Substitutions in a minibinder against a glutaredoxin family protein

The target was a glutaredoxin family protein from Pseudomonadota: MIQLTLYGRAYCHLCDDMKVALEPFRRDFSFVLHEVDVDSDPVLEGRFGERVPVLLAGTPQTPSEAARELCHYFLDAPAVQAWLAAQTVSD

The starting design was a minibinder of 68 residues: SPYGVRRFARAALRAYRVLLRKGRPPDMLMYLMSWYVRAVEAGDRRAARRVLRAVRRYHREVVRNYGR

Folding the sequences together gives this model.
């Protein structure tokens, strides 16, 4: 199961827009979206706050050095499509 | 101003005008503005410069996504 993490915050229209933009991808891909509020943790706010929303590959527990950022502020549909497609290809 | 208030105001206004034209709420812009004000009130020039760079980046992304 493909895992994605969205770092966002409450009352965030860009965060809402990114979630809406992700929904069409569920037609072709099966993934779990973890939503994390950056204001819940000063370390997360310091790292992501000025760039929210940030979409990363993996779970919230994925080490940051292993986590790949797919996009921030706005969904990059070509980048997300290419990455999701790569996750479904057999080794 | 020693914090670059004119440059911050210009970048913020440019981003706001694009959001307004596209009918988009300025929530992220307001967040960045609140941090800029906090930095100035604290006399923290490094923080103010960091927020200035963030609003310039935000403006570029707003233009890329809405302003073509």

The site on the target combined a nonpolar patch (L14, Y73 and F74) with charged residues (R9, D17, E45, E50 and R51) and the start of a helix at C12 and H13. The binder met it with a loop and its second and third helices. All structures and binding effects described here were computed, and none is an experimental finding. Residues belong to the binder unless assigned to the target.

1. N65F replaced an asparagine in helix 3 that rested against target F74. For this variant, the predicted strength of binding stayed about the same. The phenylalanine touched the same residue, apparently gaining little from a second aromatic ring, and the starting design remained the running best.

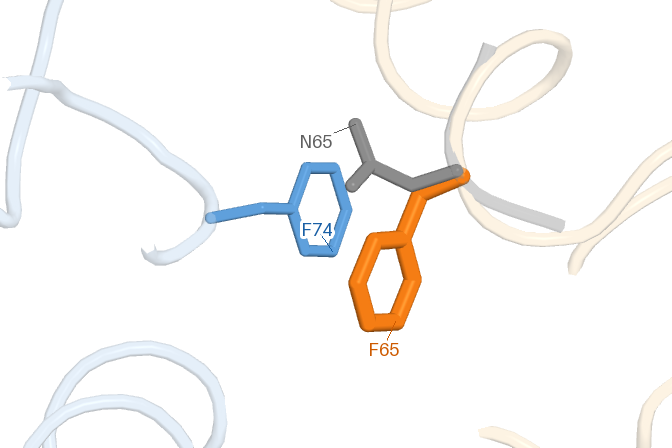
N65F beside target F74, with the old side chain in gray, the new one in orange and target residues in blue. Throughout, dashed lines are the polar contacts of just the one model drawn; some don't hold up in repeat predictions, and the text doesn't count them.

2. V62N and Y66Q made two helix 3 contacts with target F74 more polar. With the binder so modified, its predicted affinity fell. No reliable bound arrangement emerged. Loss of nonpolar cover for target F74 is a plausible cause, though neither substitution was tested alone.

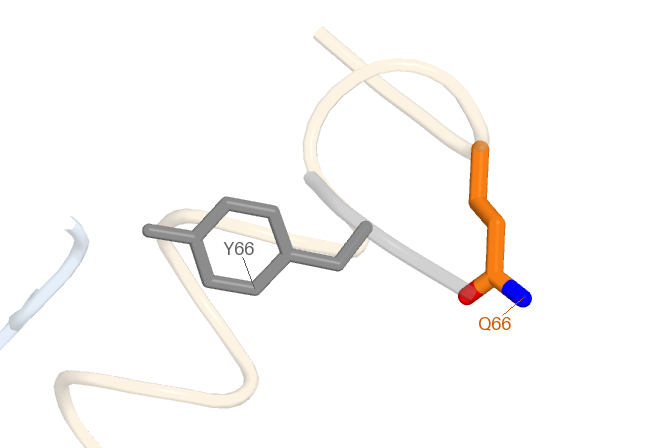
Y66Q, with the earlier binder laid onto the variant's pose.

3. Y31M was paired with Y66F. In helix 2, Y31 had hydrogen-bonded to target R9 and E45 and lain against target G49, while Y66 had touched target F74. After these substitutions, the binder was predicted to hold on more loosely than the running best. Its placement was uncertain. Both tyrosine hydroxyls were gone, and the lost hydrogen bonds of Y31 may have mattered.

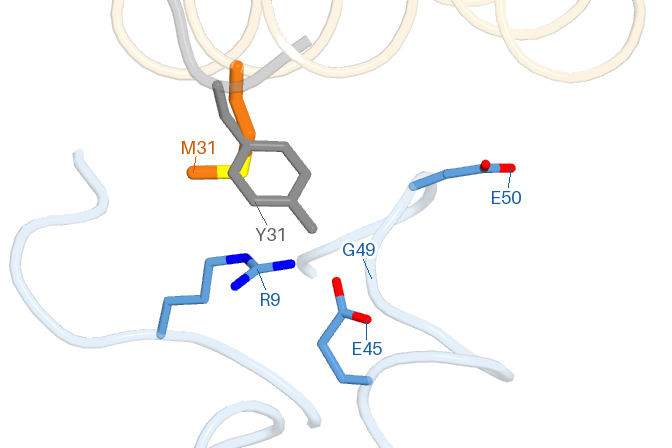
Y31M with target R9, E45, G49 and E50.

4. D27Y and N65R were made together. D27, in helix 2, had sat against target C12 and H13 and hydrogen-bonded to the latter's backbone; N65 had touched target F74. Set against the running best, the variant showed inferior modelled binding. Its new contacts could not be established, but a bulky ring may fit poorly where a short aspartate approached the target backbone.

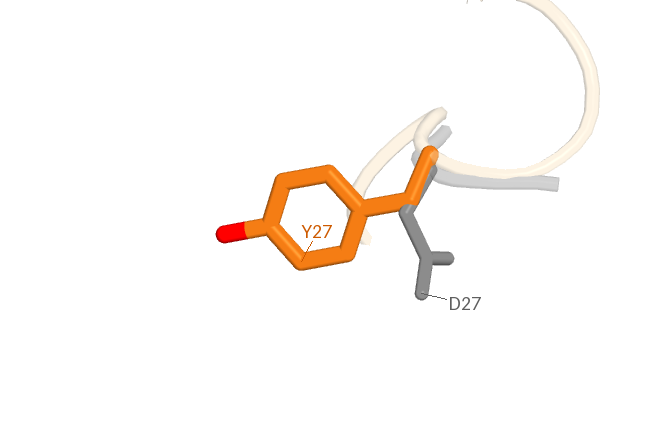
D27Y, with the earlier binder superimposed on the variant's pose.

5. N65L and Y66F made two neighbors of target F74 more hydrophobic. Relative to the running best, computed binding deteriorated. There was no dependable pose to explain why, but greasier side chains were evidently no guarantee of improvement at this end of helix 3.

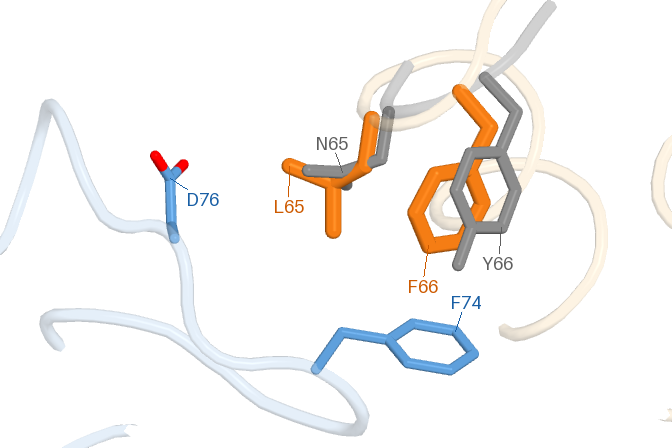
N65L and Y66F with target F74 and D76, the earlier binder overlaid on the variant's pose.

6. R57E and Y58F altered helix 3, where R57 had sat near the like charge of target R51 and Y58 had leaned on target L14 and Y73. For this variant, the predicted strength of binding grew. E57 hydrogen-bonded to target H72 and touched target Y73, while F58 kept the tyrosine's partners and reached target F74. In helix 2, M28 shifted from target E50 to V52, and Y31 gained contact with target E50 and a hydrogen bond to the backbone of target G49. Relief of charge repulsion and better nonpolar packing could each have contributed. Both substitutions were carried forward.

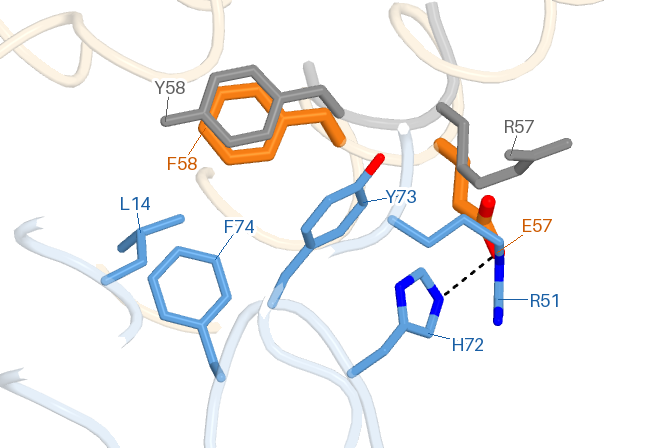
R57E and Y58F with target L14, R51, H72, Y73 and F74.

7. R50F replaced a helix 3 arginine that formed a salt bridge with target E50. Through this one substitution, predicted affinity fell sharply. The binder could not be placed with confidence. Phenylalanine cannot pair with a carboxylate, which suggests that the salt bridge was important.

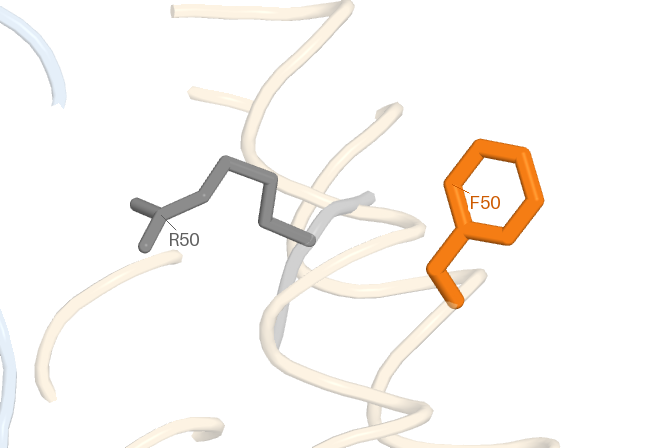
R50F, with the earlier binder laid onto the variant's pose.

8. R24A and Y31I replaced the loop arginine paired with target D17 and the tyrosine hydrogen-bonded to target R9, E45 and G49. Afterward, the modelled binder held on more loosely than the running best. A24 made no lasting contact, and I31 merely rested on target R9. M28 and W35 gained contact with target E50, apparently too little to offset the lost polar interactions.

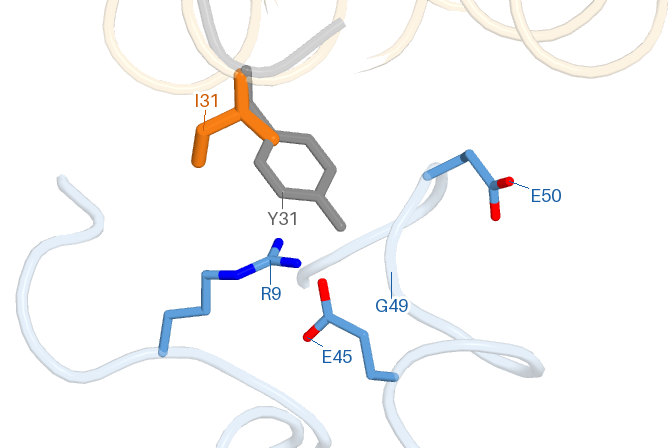
Y31I with target R9, E45, G49 and E50.

9. D27Y was combined with F58Y, a return to the starting residue. D27 had hydrogen-bonded to the backbone and side chain of target H13, and F58 had touched target L14, Y73 and F74. Compared with the running best, predicted binding proved far inferior, and no trustworthy pose was obtained. Tyrosine at 58 had been accommodated in the starting design, so suspicion fell on D27Y, although the two effects were not separated.

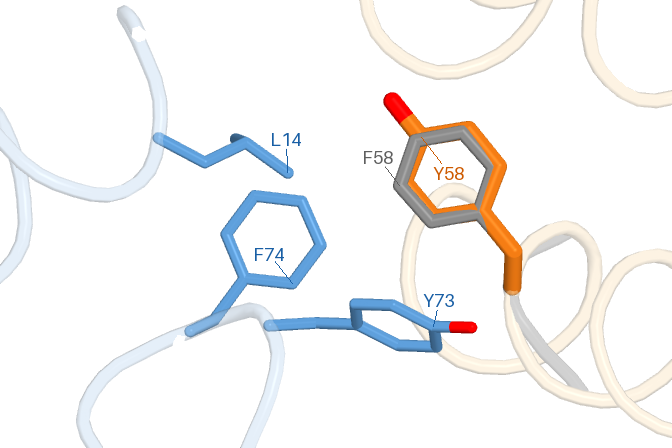
F58Y with target L14, Y73 and F74.

10. E41R reversed the charge of a helix 2 residue that had no persistent contact with the target. Relative to the running best, predicted binding improved greatly. R41 also lacked a steady partner. M28 regained target E50, while Y31 lost that contact and its bond to the backbone of target G49. These shifts do not explain the gain, though longer-range attraction to the target's acidic residues is possible. E41R was carried forward.

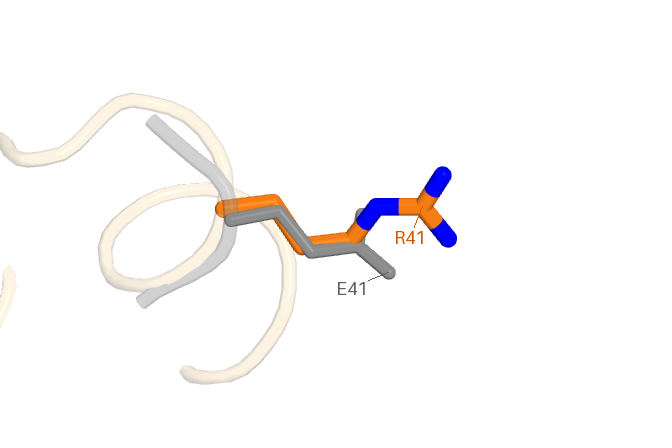
E41R on the binder, with no target residue near enough to be drawn.

11. W35K replaced a helix 2 tryptophan lying against target E45 and E50. For this variant, the computed strength of binding grew. The lysine formed salt bridges with both glutamates, and Y31 recovered its contact with target E50. A positive charge probably suited this acidic pair better than an aromatic ring did. W35K joined the running best.

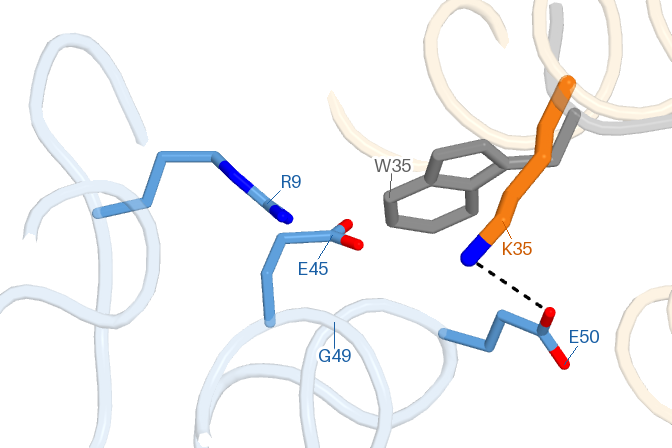
W35K with target R9, E45, G49 and E50.

12. Y31P came with N65I. Y31 had touched target R9, G49 and E50 and hydrogen-bonded to target E45, while N65 had met target F74. With these substitutions, predicted affinity fell. The proline only grazed target R9, the isoleucine stayed on target F74, and D27 gained contact and a backbone hydrogen bond with target L14. Proline lacks tyrosine's reach and can strain a helix, making it the likelier, though unproven, cause.

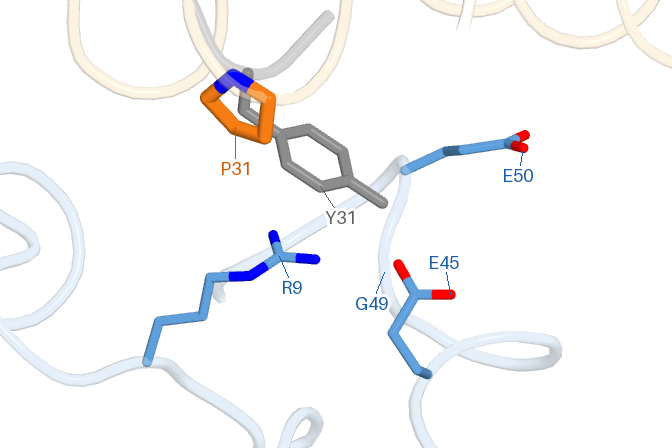
Y31P with target R9, E45, G49 and E50.

13. A54N enlarged a helix 3 residue that only brushed target E50 and Y73. After this substitution, the binder was expected to hold on about as tightly as the running best. The asparagine hydrogen-bonded to target E50, perhaps gaining no more than it cost to strip water from both groups. It was not retained.

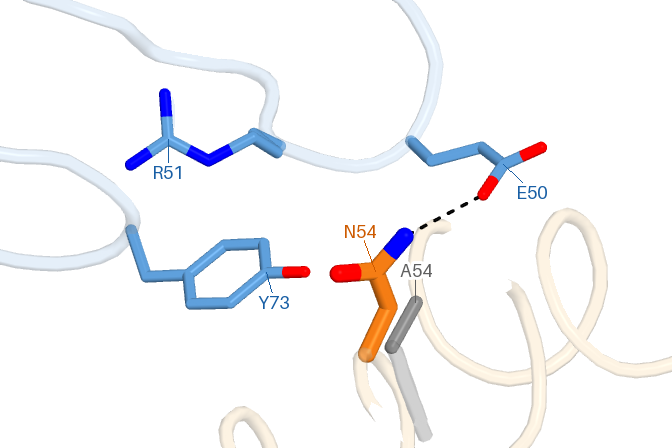
A54N with target E50, R51 and Y73.

14. N65R, this time alone, replaced the asparagine beside target F74. Set against the running best, its predicted binding was indistinguishable. The arginine kept the same contact and was not adopted. This tolerance pointed toward D27Y as the liability in variant 4, although the binder had changed since then.

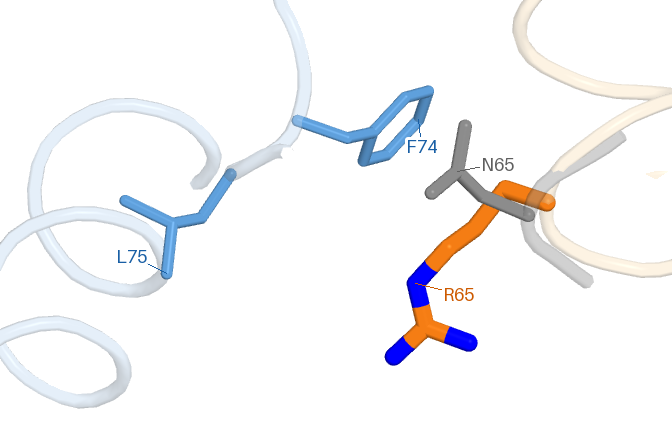
N65R with target F74 and L75.

15. L32R put a charge in place of a helix 2 leucine resting on target E50. Relative to the running best, modelled binding deteriorated severely. The arginine hydrogen-bonded to target Y73 and the backbone of target E50 without forming a salt bridge. M28 moved from target E50 and Y73 to target R9 and C12, and Y31 lost target E50. The long side chain seems to have disrupted neighboring packing.

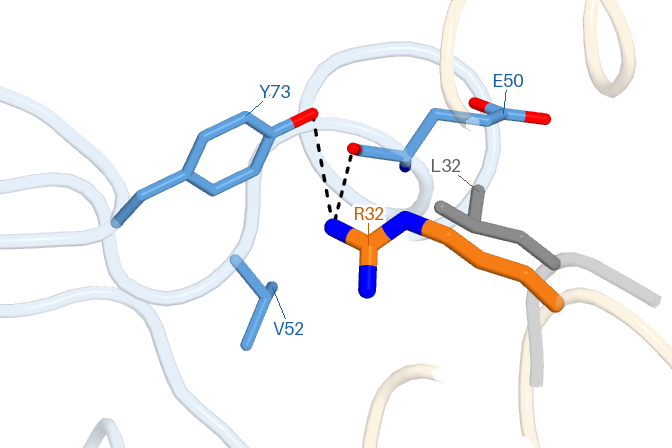
L32R with target E50, V52 and Y73.

16. F58D exchanged the ring lying against target L14 and Y73 for a short acid. For this variant, the predicted strength of binding shrank drastically. The bound arrangement was left uncertain, but aspartate would be expected to cover less of the nonpolar patch and be costly to bury there.

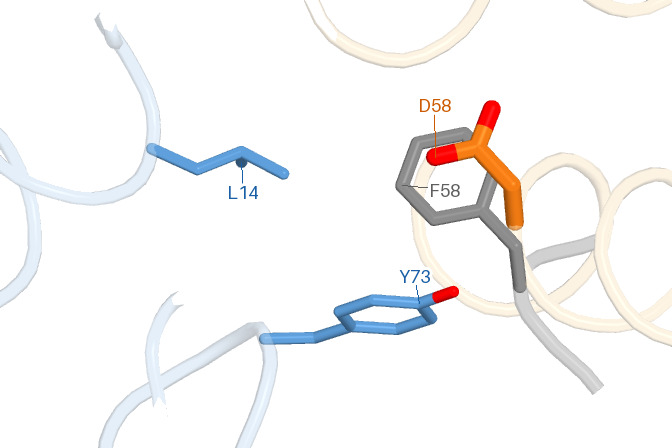
F58D with target L14 and Y73.

17. P25Q and F58L replaced the loop proline against target H13 and the ring against target L14 and Y73. After both, the binder was predicted to hold on more loosely than the running best. Q25 scarcely reached target H13, and L58 kept only target Y73. Thinner packing at either position may have outweighed a new hydrogen bond from Y66 to target D17.

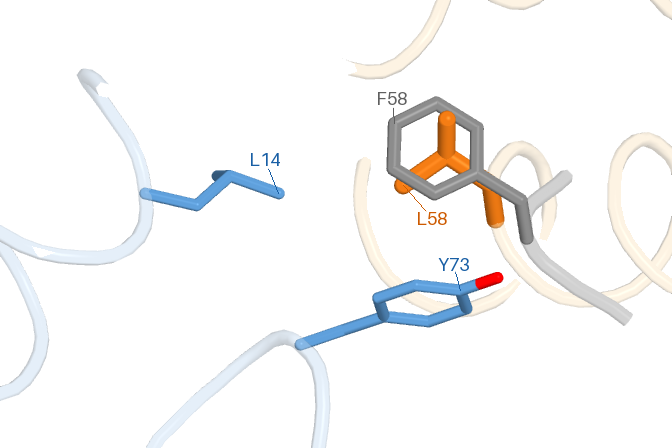
F58L with target L14 and Y73.

The overall best was variant 11, which carried W35K, E41R, R57E and Y58F and was predicted to bind far better than the start, with a confidently modelled interface: SPYGVRRFARAALRAYRVLLRKGRPPDMLMYLMSKYVRAVRAGDRRAARRVLRAVREFHREVVRNYGR

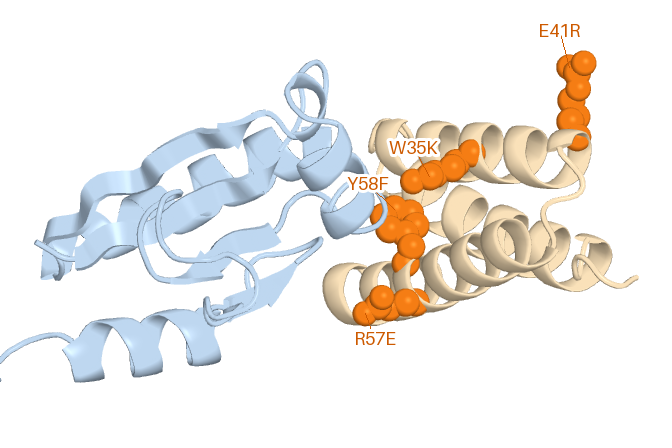
The whole final complex, with the target in pale blue, the binder in pale orange and side chains that differ from the start as orange spheres.

The predictions favored a binder that matched the target's charges: K35 between target E45 and E50, R50 against target E50, and R24 against target D17. The final model also paired R64 with target D76, a contact never tested. Placement mattered, since arginine helped at 41 without steady contact but was strongly disfavored in place of L32. Glutamate at 57, hydrogen-bonded to target H72, was favored jointly with F58.

For packing, the predictions favored phenylalanine at 58 over target L14 and Y73, alongside M28. Paired substitutions gave less direct support for keeping P25 and the short D27 at target H13, a hydrogen-bonding tyrosine at 31, and V62 and Y66 around target F74. Positions 54 and 65 tolerated the single substitutions tried, without benefit. The changes the predictions most clearly advised against were an acid at 58, arginine at 32 and loss of the salt-bridging side chain at 50.